The target is a PqqD family protein from an unclassified Paenibacillus, and the sequence used here may be a single domain of it.

Target sequence: MKNKINKHLIVYEEDEEIILLNLVDNKFFALDFISSIFWKQINLEKENKEIVDYISKQFEVTKEQVQKDLEIFLRDLKKSGVIITE

The binder is an antibody Fv, with its heavy and light chains each numbered sequentially.

Starting design: VH: QVQLVQSGGEVKKPGASVKVSCKASGYPLLFMKVSWVRQAPGQGLEWMGWIRGINGKTNYEQKFQGRVTMTTDTSTGTAYMELRSLTSDDTAVYYCARGGNSASRDLSPRFIVVWGQGTTVTVSS VL: DIQLTQSPDSLAVSLGERATINCKSSQSLLYPIVQKYSLAWYQQKPGQPPKLLIYWASNRFSGVPDRFSGSGSGTDFTLTISSLQAEDVAVYYCQQPLEYPFTFGGGTKVDIK

Backbone model:
Amino acid sequence: MKNKINKHLIVYEEDEEIILLNLVDNKFFALDFISSIFWKQINLEKENKEIVDYISKQFEVTKEQVQKDLEIFLRDLKKSGVIITE
Amino acid sequence: QVQLVQSGGEVKKPGASVKVSCKASGYPLLFMKVSWVRQAPGQGLEWMGWIRGINGKTNYEQKFQGRVTMTTDTSTGTAYMELRSLTSDDTAVYYCARGGNSASRDLSPRFIVVWGQGTTVTVSS
Amino acid sequence: DIQLTQSPDSLAVSLGERATINCKSSQSLLYPIVQKYSLAWYQQKPGQPPKLLIYWASNRFSGVPDRFSGSGSGTDFTLTISSLQAEDVAVYYCQQPLEYPFTFGGGTKVDIK
């Protein structure tokens, strides 16, 4: 499963935490540290399985926990139109 | 649900040190930025600093720089705050806390959403 | 350092009446990238840790009753409890997480008259 980023965003990063400003509706997402890593992986055009495997291995966290967090993250971004999943 | 459970109250003499623990459950401490906030009797809240679990990066309020050490033990899911060279002015309830940890829209990690129950530290001779 | 001054220090309000708490910052709390004010309100009941009520000056946190609202801009902010309930007896703190060190207001104690 591959995610496509809506190109109408300003990306701002402070203290390793990202804010995404959606220029279409002027709404924003304030990402915590792990969500900021998810975002960076999505920008590298990684598939969901690749993101889960990378983070689970890199941080020694179960794939189940990462999968759950990623699903919530992607759902929220898709609902807002920040990403499109096909 | 995410919970922060702190160690019990302590009585210390001036000049001693105290180390307060904060055990996280329901979400990996590794992914948290843990803040420490204290409240002296009859007074307001005072931010002491934070520590990021993933890399141990800290940011201490200047007043505590040199006296405070914040650490994490990711294997036990526990954050620690050590305050050295205690005086009676350090008598307070000490809280660990964390900000938002999801991508839910506009809730930023800068806003504290989970607090520990507090640890009372009394410094008396 | 950004200083936050709350007023009044305490107030007593009859059940069902409006309570208004003010917080004044020594400088603008505008976070320019998102055009929101970096200001939070916390409620602290006796013997309990604080709880988040309002973030970004006006956004109600999940589970917070509709009677709580935040407003303001620039340096002047207000927490309003539109119809005070018995369980709202607490101390209320504003906080700015815009610039280090993050600072709190001195608190406002709300009691029932």
């Amino acid at each position: 499963m591959k995610n496509k980023i809506n190109k109408h965003l300003i990306v701002y990063e402070e203290d390793e935490e990202i804010i995404l400003l959606n220029l279409v509706d002027n709404k924003f997402f304030a990402l915590d540290f792990i969500s900021s890593i998810f975002w960076k992986q999505i920008n590298l055009e990684k598939e969901n399985k690749e993101i889960v495997d990378y983070i689970s291995k890199q941080f020694e966290v179960t794939k189940e926990q990462v999968q759950k967090d990623l699903e919530i993250f992607l759902r929220d971004l898709k609902k807002s139109g920040v990403i499109i999943t096909e | 649900q995410v919970q922060l459970v702190q160690s019990g109250g302590e009585v210390k003499k001036p000049g001693a040190s105290v180390k307060v623990s904060c055990k996280a459950s329901g979400y990996p401490l590794l992914f948290m930025k843990v803040s420490w906030v204290r409240q002296a009797p009859g007074q307001g809240l005072e931010w002491m600093g934070w520590i990021r679990g993933i890399n141990g990066k800290t940011n201490y309020e200047q007043k505590f720089q040199g006296r405070v050490t914040m650490t994490t033990d990711t294997s036990t899911g526990t954050a620690y705050m050590e305050l050295r060279s205690l005086t009676s002015d350090d008598t307070a309830v000490y809280y660990c806390a964390r900000g938002g940890n999801s991508a839910s829209r506009d809730l930023s990690p800068r806003f504290i959403v989970v607090w520990g129950q507090g640890t009372t530290v009394t410094v008396s001779s | 350092d950004i200083q936050l001054t709350q007023s009044p220090d305490s107030l007593a309000v009859s059940l069902g009446e409006r309570a208004t708490i003010n917080c004044k910052s020594s400088q603008s709390l505008l976070y320019p990238i998102v055009q929101k004010y970096s200001l939070a309100w916390y409620q602290q009941k006796p013997g309990q840790p604080p709880k988040l009520l309002i973030y970004w000056a006006s956004n109600r946190f999940s589970g917070v009753p509709d009677r709580f609202s935040g407003s303001g801009s620039g340096t002047d902010f207000t927490l309003t409890i539109s119809s005070l309930q018995a369980e709202d007896v607490a101390v209320y703190y504003c906080q700015q997480p815009l610039e280090y060190p993050f600072t709190f207001g001195g608190g406002t104690k709300v009691d029932i008259k």

The site on the target includes strands bearing Y12, I19, F28 and A30, an acidic run from E14 to E17, and a largely helical region bearing F33, I34, F59, V61, Q65 and D69, with D32 just ahead of it. All structures and binding effects described here are model predictions, not experimental findings. Each design is made from, and compared with, the best one so far, called the parent. Binder residues are marked heavy or light.

The first design swaps P to R at heavy position 28, which the model suggests enhances recognition of the target. The proline, in CDR-H1, only rests against target Q65, whereas the arginine forms salt bridges with target D32 and D69. Its neighbors heavy Y27 and F31 also extend their contacts. A long, positive side chain plausibly suits a spot within reach of two carboxylates, and this design becomes the parent.

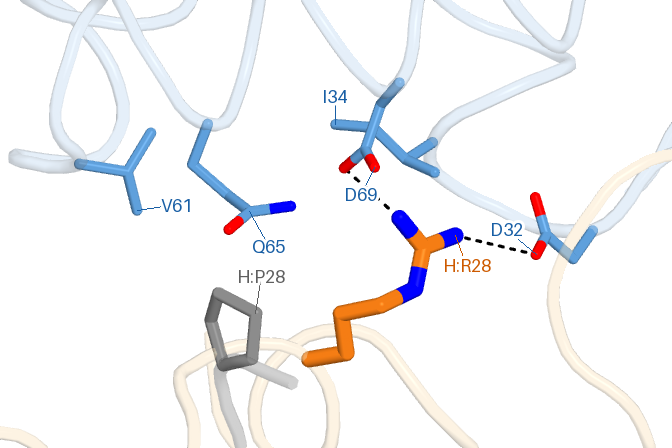
P to R at heavy position 28 near target D32, Q65 and D69, with the old side chain gray, the new one orange and target residues blue. These views use one predicted model apiece and draw its polar contacts as dashes; the text follows the consensus of the predictions, so the two can differ.

The next design combines F to M at heavy position 31 with R to M at heavy position 105, and its predicted effect is, in a word, neutral. Heavy M31 keeps target I34 but gives up F33 and F59. Heavy M105 stays on target F29 and removes a positive charge from beside target K27. Lost packing and relieved repulsion may offset each other, and the parent stands.

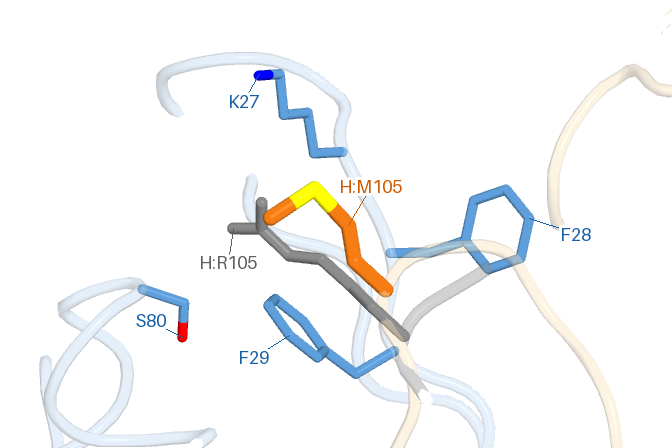
R to M at heavy position 105, with target K27, F28, F29 and S80.

Pairing R to M at heavy position 105 with D to E at heavy position 106 leaves the modelled interface about as strong as before. The methionine lies against target K27 and F29. The glutamate engages target F28 more fully than the aspartate does and adds a hydrogen bond between their backbones, but heavy S102 loses its bond to target D32. This apparently even trade is not carried forward.

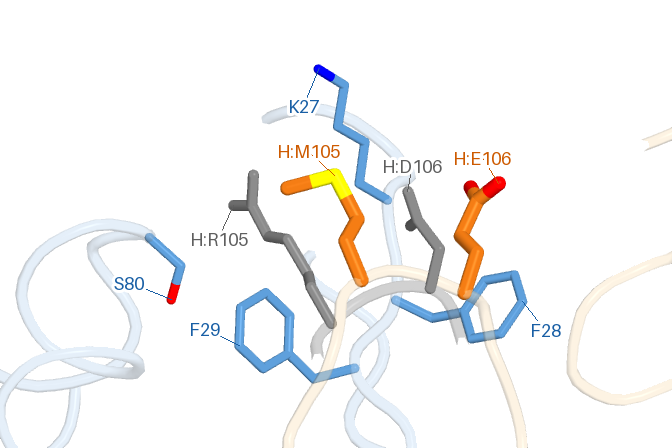
R to M at heavy position 105 and D to E at heavy position 106, with target K27, F28, F29 and S80.

For P to V at heavy position 109, we would expect weaker binding than the parent's. The proline, in CDR-H3, sits against target E17 and D32; the valine leaves E17 and touches A30, L31 and D32. These contacts alone do not explain the decline. Proline restricts the backbone, so its contribution may be to hold the loop in shape.

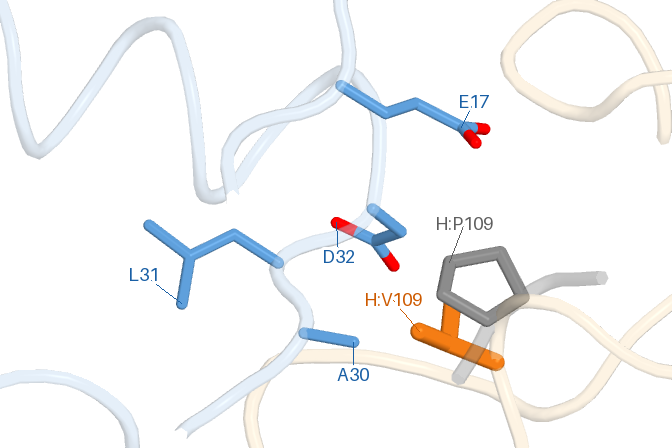
P to V at heavy position 109, with target E17, A30, L31 and D32.

With R to Q at heavy position 52 and I to V at light position 33, binding is expected to decrease. Heavy R52, in CDR-H2, makes salt bridges with target E16 and E17 and a hydrogen bond to the backbone of D15. Glutamine loses all of these, retaining only contact with target F33. Light V33 keeps target Y12 and adds I19, so the missing charge is the likelier cause, although the swaps are not separated.

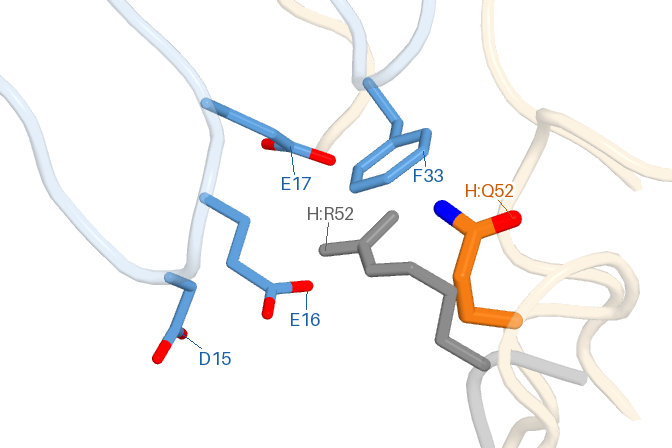
R to Q at heavy position 52, with target D15, E16, E17 and F33.

The prediction for Y to H at heavy position 27 places it about level with the parent. The smaller ring no longer reaches target V61, but it preserves the contact with Q65 and the hydrogen bond to D69. Either polar ring seems adequate here, and the tyrosine stays.

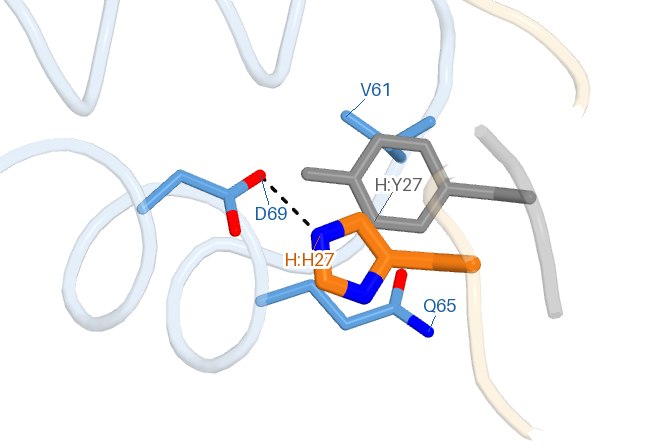
Y to H at heavy position 27, with target V61, Q65 and D69.

The model suggests that R to F at heavy position 110, together with I to L at light position 33, hinders recognition. The phenylalanine exchanges a salt bridge with target E14 for nonpolar contact with I19, and light Y31 also loses its hydrogen bond to E14. Light L33 touches target Y12, as before, and now I19. The added packing probably fails to compensate for stripping that glutamate of its partners.

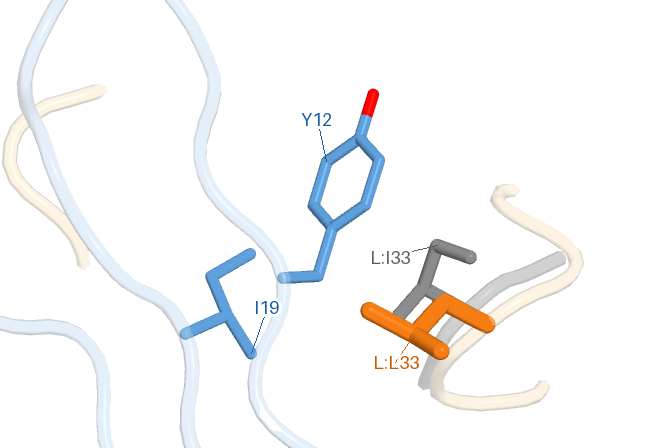
I to L at light position 33, with target Y12 and I19.

Swapping F to R at heavy position 31 and R to S at heavy position 105 gives a design whose predicted binding is better. The phenylalanine lies on target F33, I34 and F59; the arginine keeps I34, forms salt bridges with D32 and D69, and donates a hydrogen bond to S35. Heavy R28 gives up target D32, while heavy L30 gains V61, V66 and D69. At heavy position 105, serine removes the charge near target K27 and makes a backbone-to-backbone hydrogen bond with A30. Both swaps plausibly improve the match of charges, and both pass into the new parent.

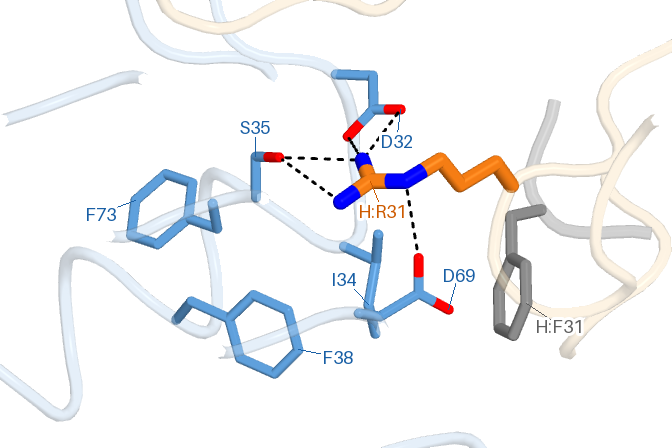
F to R at heavy position 31 near target D32, I34, S35 and D69, with the old binder superposed on the new pose.

According to the model, R to K at heavy position 52 with I to V at light position 33 weakens the interface. Lysine preserves the bonds to target D15 and E16 but loses E17 and F33, while light V33 still meets target Y12. Charge alone may be insufficient, since arginine's broad, flat end can serve several partners at once. The light swap also accompanies the earlier glutamine, however, so it cannot be cleared of a part in either decline.

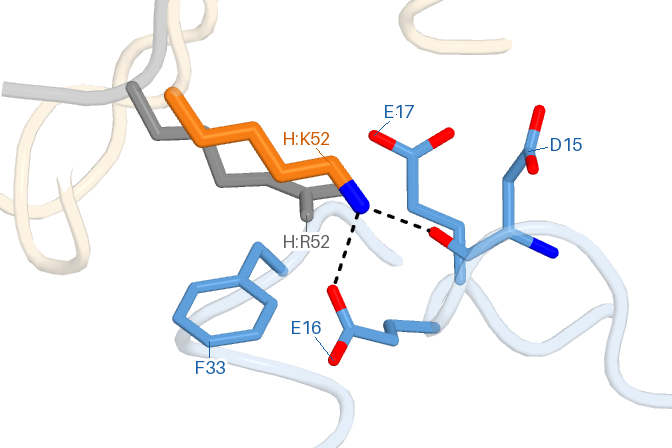
R to K at heavy position 52, with target D15, E16, E17 and F33.

For I to M at heavy position 54, we would expect binding on par with the parent's. Methionine keeps target F33 and F59 and extends to I34, while heavy L30 loses touch with target V66 and D69. This hydrophobic patch appears to accept a longer nonpolar side chain without rewarding it, and the parent is unchanged.

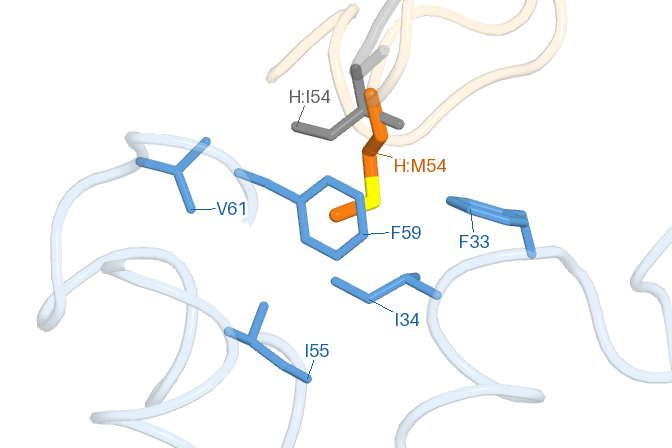
I to M at heavy position 54, with target F33, I34 and F59.

Once L to T at heavy position 29 is introduced, binding is expected to stay about level. The leucine only grazes target V61, and the threonine forms a hydrogen bond with Q65. Such a bond may be worth little if it merely replaces one with water. The swap is not kept.

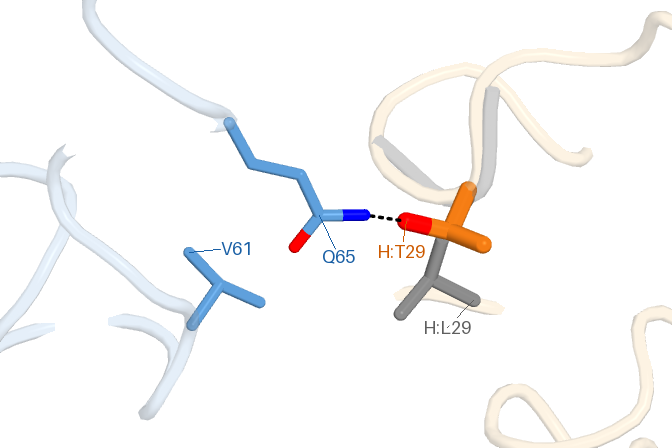
L to T at heavy position 29, with target V61 and Q65.

The prediction for R to Y at heavy position 28 with P to I at heavy position 109 falls below the parent. The tyrosine forfeits the salt bridge with target D69 and finds no lasting contact. The isoleucine keeps target D32 but loses E17 and L31, and heavy L30 slips off target V61, V66 and D69. Either swap could be responsible, as the single swaps at these positions favor arginine and proline, respectively.

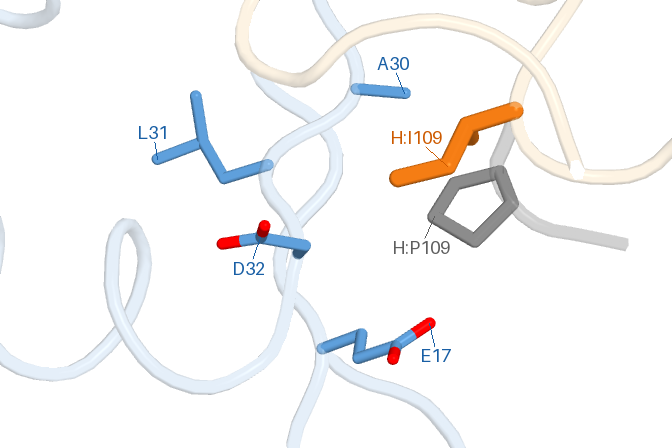
P to I at heavy position 109, with target E17, A30, L31 and D32.

The model suggests that L to F at heavy position 30, combined with N to K at heavy position 101, hinders recognition. The leucine contacts target I34, V61, V66 and D69, of which the phenylalanine retains only V61. The lysine, despite its charge, makes no salt bridge with target D32; it loses the asparagine's contact there and merely brushes A30. Both positions lose contact, so the cost cannot be assigned to one.

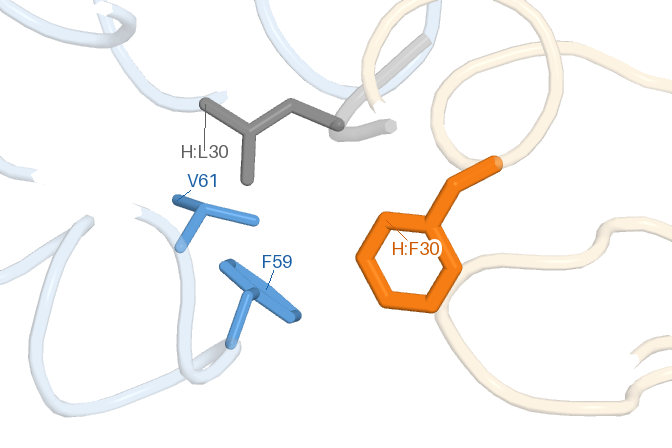
L to F at heavy position 30 near target F59 and V61, with the old binder superposed on the new pose.

For R to N at heavy position 31 with Y to R at light position 100, the predicted result is, in a word, worse. The short, neutral asparagine keeps target I34 but loses the salt bridges with D32 and D69 and the hydrogen bond to S35. In CDR-L3, the arginine fails to replace the tyrosine's hydrogen bond and packing with target D15. A positive residue near an acid seems to be of little use unless the geometry lets them pair.

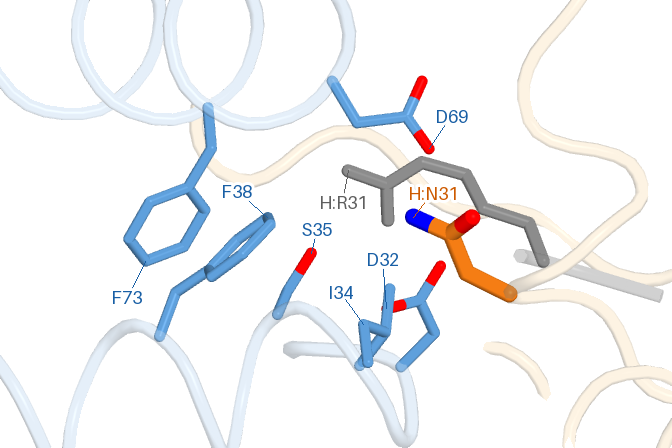
R to N at heavy position 31, with target D32, I34, S35 and D69.

According to the model, I to H at heavy position 54 with L to W at heavy position 107 greatly weakens the interface. The histidine keeps target F33 but trades F59 for a hydrogen bond to E16. The tryptophan, like the leucine, makes only glancing contact. The pose shifts, and heavy L30 loses target V61, V66 and D69. A polar ring at the hydrophobic patch, added bulk in CDR-H3, or both may disturb the fit.

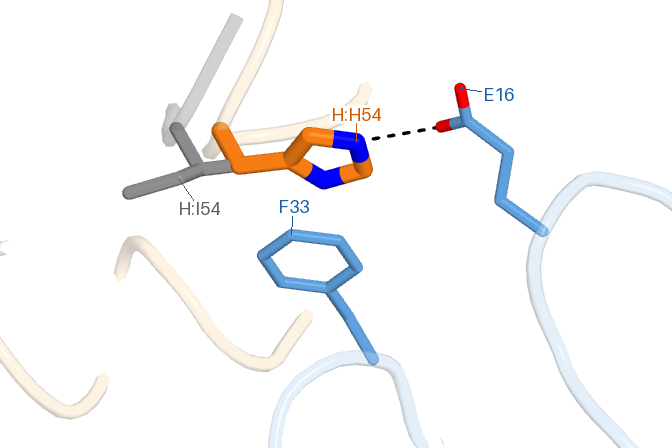
I to H at heavy position 54 near target E16 and F33, with the old binder superposed on the new pose.

For L to Y at heavy position 30 with I to A at heavy position 54, we would expect stronger binding than the parent's. The tyrosine gives up target V66 but keeps I34 and V61, and it turns simple contact with D69 into a hydrogen bond, which the earlier phenylalanine could not offer. The alanine still reaches target F33 and F59, and its small size may leave room for the ring. Neither swap is tested alone, and the pair becomes the parent.

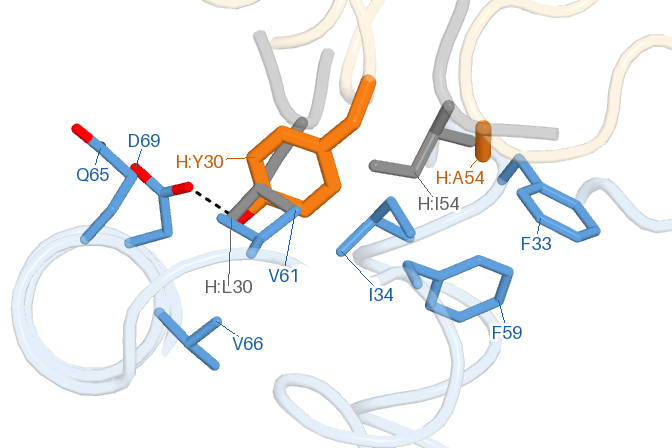
L to Y at heavy position 30 and I to A at heavy position 54, with target F33, I34, F59, V61 and D69.

With S to R at heavy position 108, binding is expected to stay roughly level. Where the serine only skims target A30, the arginine lies against A30 and I19 and forms a salt bridge with E14. Heavy R110 gains a bridge to target D15, but heavy R52 loses its own to E17, and heavy N101 and P109 each shed a contact. The gains and losses appear to cancel, and the serine stays.

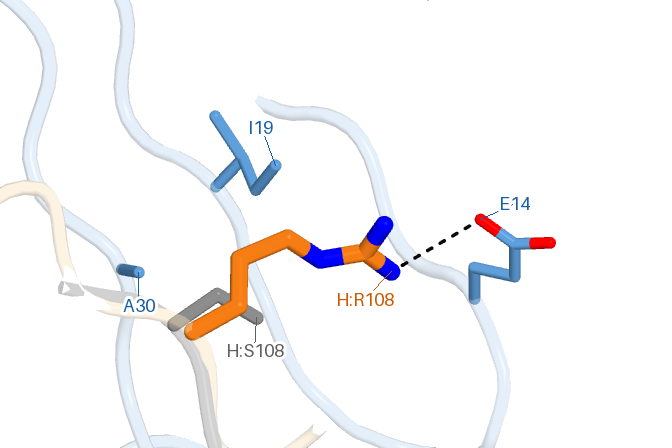
S to R at heavy position 108, with target E14, I19 and A30.

The prediction for R to F at heavy position 52 with S to D at heavy position 102 places it below the parent. The phenylalanine rests on target E17 and F33 but cannot reproduce the arginine's salt bridges or hydrogen bond. The aspartate replaces a marginally involved serine and brings a negative charge close to target D76. Both changes plausibly work against this acidic surface.

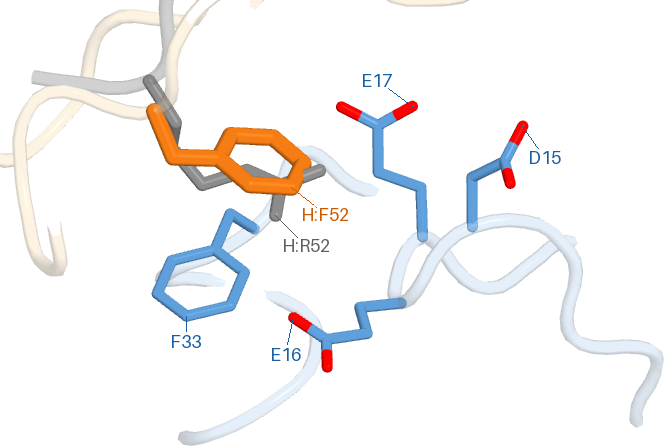
R to F at heavy position 52, with target D15, E16, E17 and F33.

The best design overall thus carries five heavy-chain swaps: P to R at position 28, L to Y at 30, F to R at 31, I to A at 54 and R to S at 105. It is predicted to bind far better than the starting design, and its interface is modelled with confidence.

Final design: VH: QVQLVQSGGEVKKPGASVKVSCKASGYRLYRMKVSWVRQAPGQGLEWMGWIRGANGKTNYEQKFQGRVTMTTDTSTGTAYMELRSLTSDDTAVYYCARGGNSASSDLSPRFIVVWGQGTTVTVSS VL: DIQLTQSPDSLAVSLGERATINCKSSQSLLYPIVQKYSLAWYQQKPGQPPKLLIYWASNRFSGVPDRFSGSGSGTDFTLTISSLQAEDVAVYYCQQPLEYPFTFGGGTKVDIK

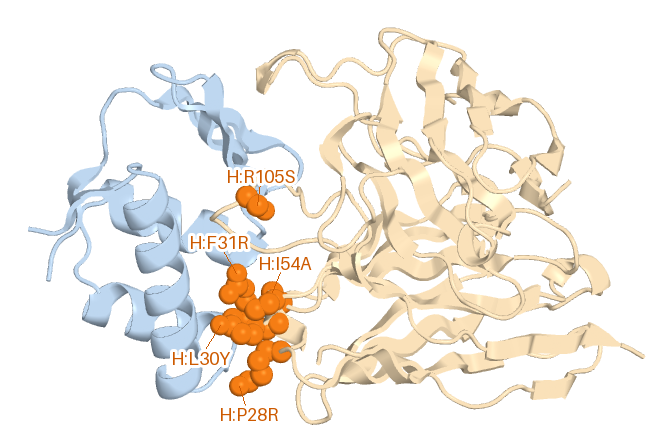
The final complex, with the target pale blue, the binder pale orange and the side chains that differ from the start as orange spheres.

The predictions favor a binder that meets this target's acids with well-placed positive side chains. Heavy R31 pairs with target D32 and D69, while heavy K33, R52, K57 and R110 serve the run from E14 to E17. Arginine is also favored at heavy position 28, although it ends up against target Q65 without its original salt bridges. Tyrosines at heavy position 30 and light positions 31 and 100 combine packing with hydrogen bonds to target D69, E14 and D15, respectively.

Elsewhere, the predictions favor a nonpolar residue at heavy position 54 for target F33 and F59, with alanine sufficient alongside heavy Y30. They also favor proline at heavy position 109, and the best design has an uncharged residue at heavy position 105, away from conflict with target K27. Light I33, V34, K36 and W56 cover target Y12 and F28 throughout. The changes to avoid, with the caution that most appear only in pairs, are replacing heavy R31, R52, R110, P109 or light Y100, placing an acid near target D76, and combining a polar ring at heavy position 54 with bulk at 107. An extra hydrogen bond or salt bridge offers no clear predicted gain at the margin of the site or where it displaces existing contacts.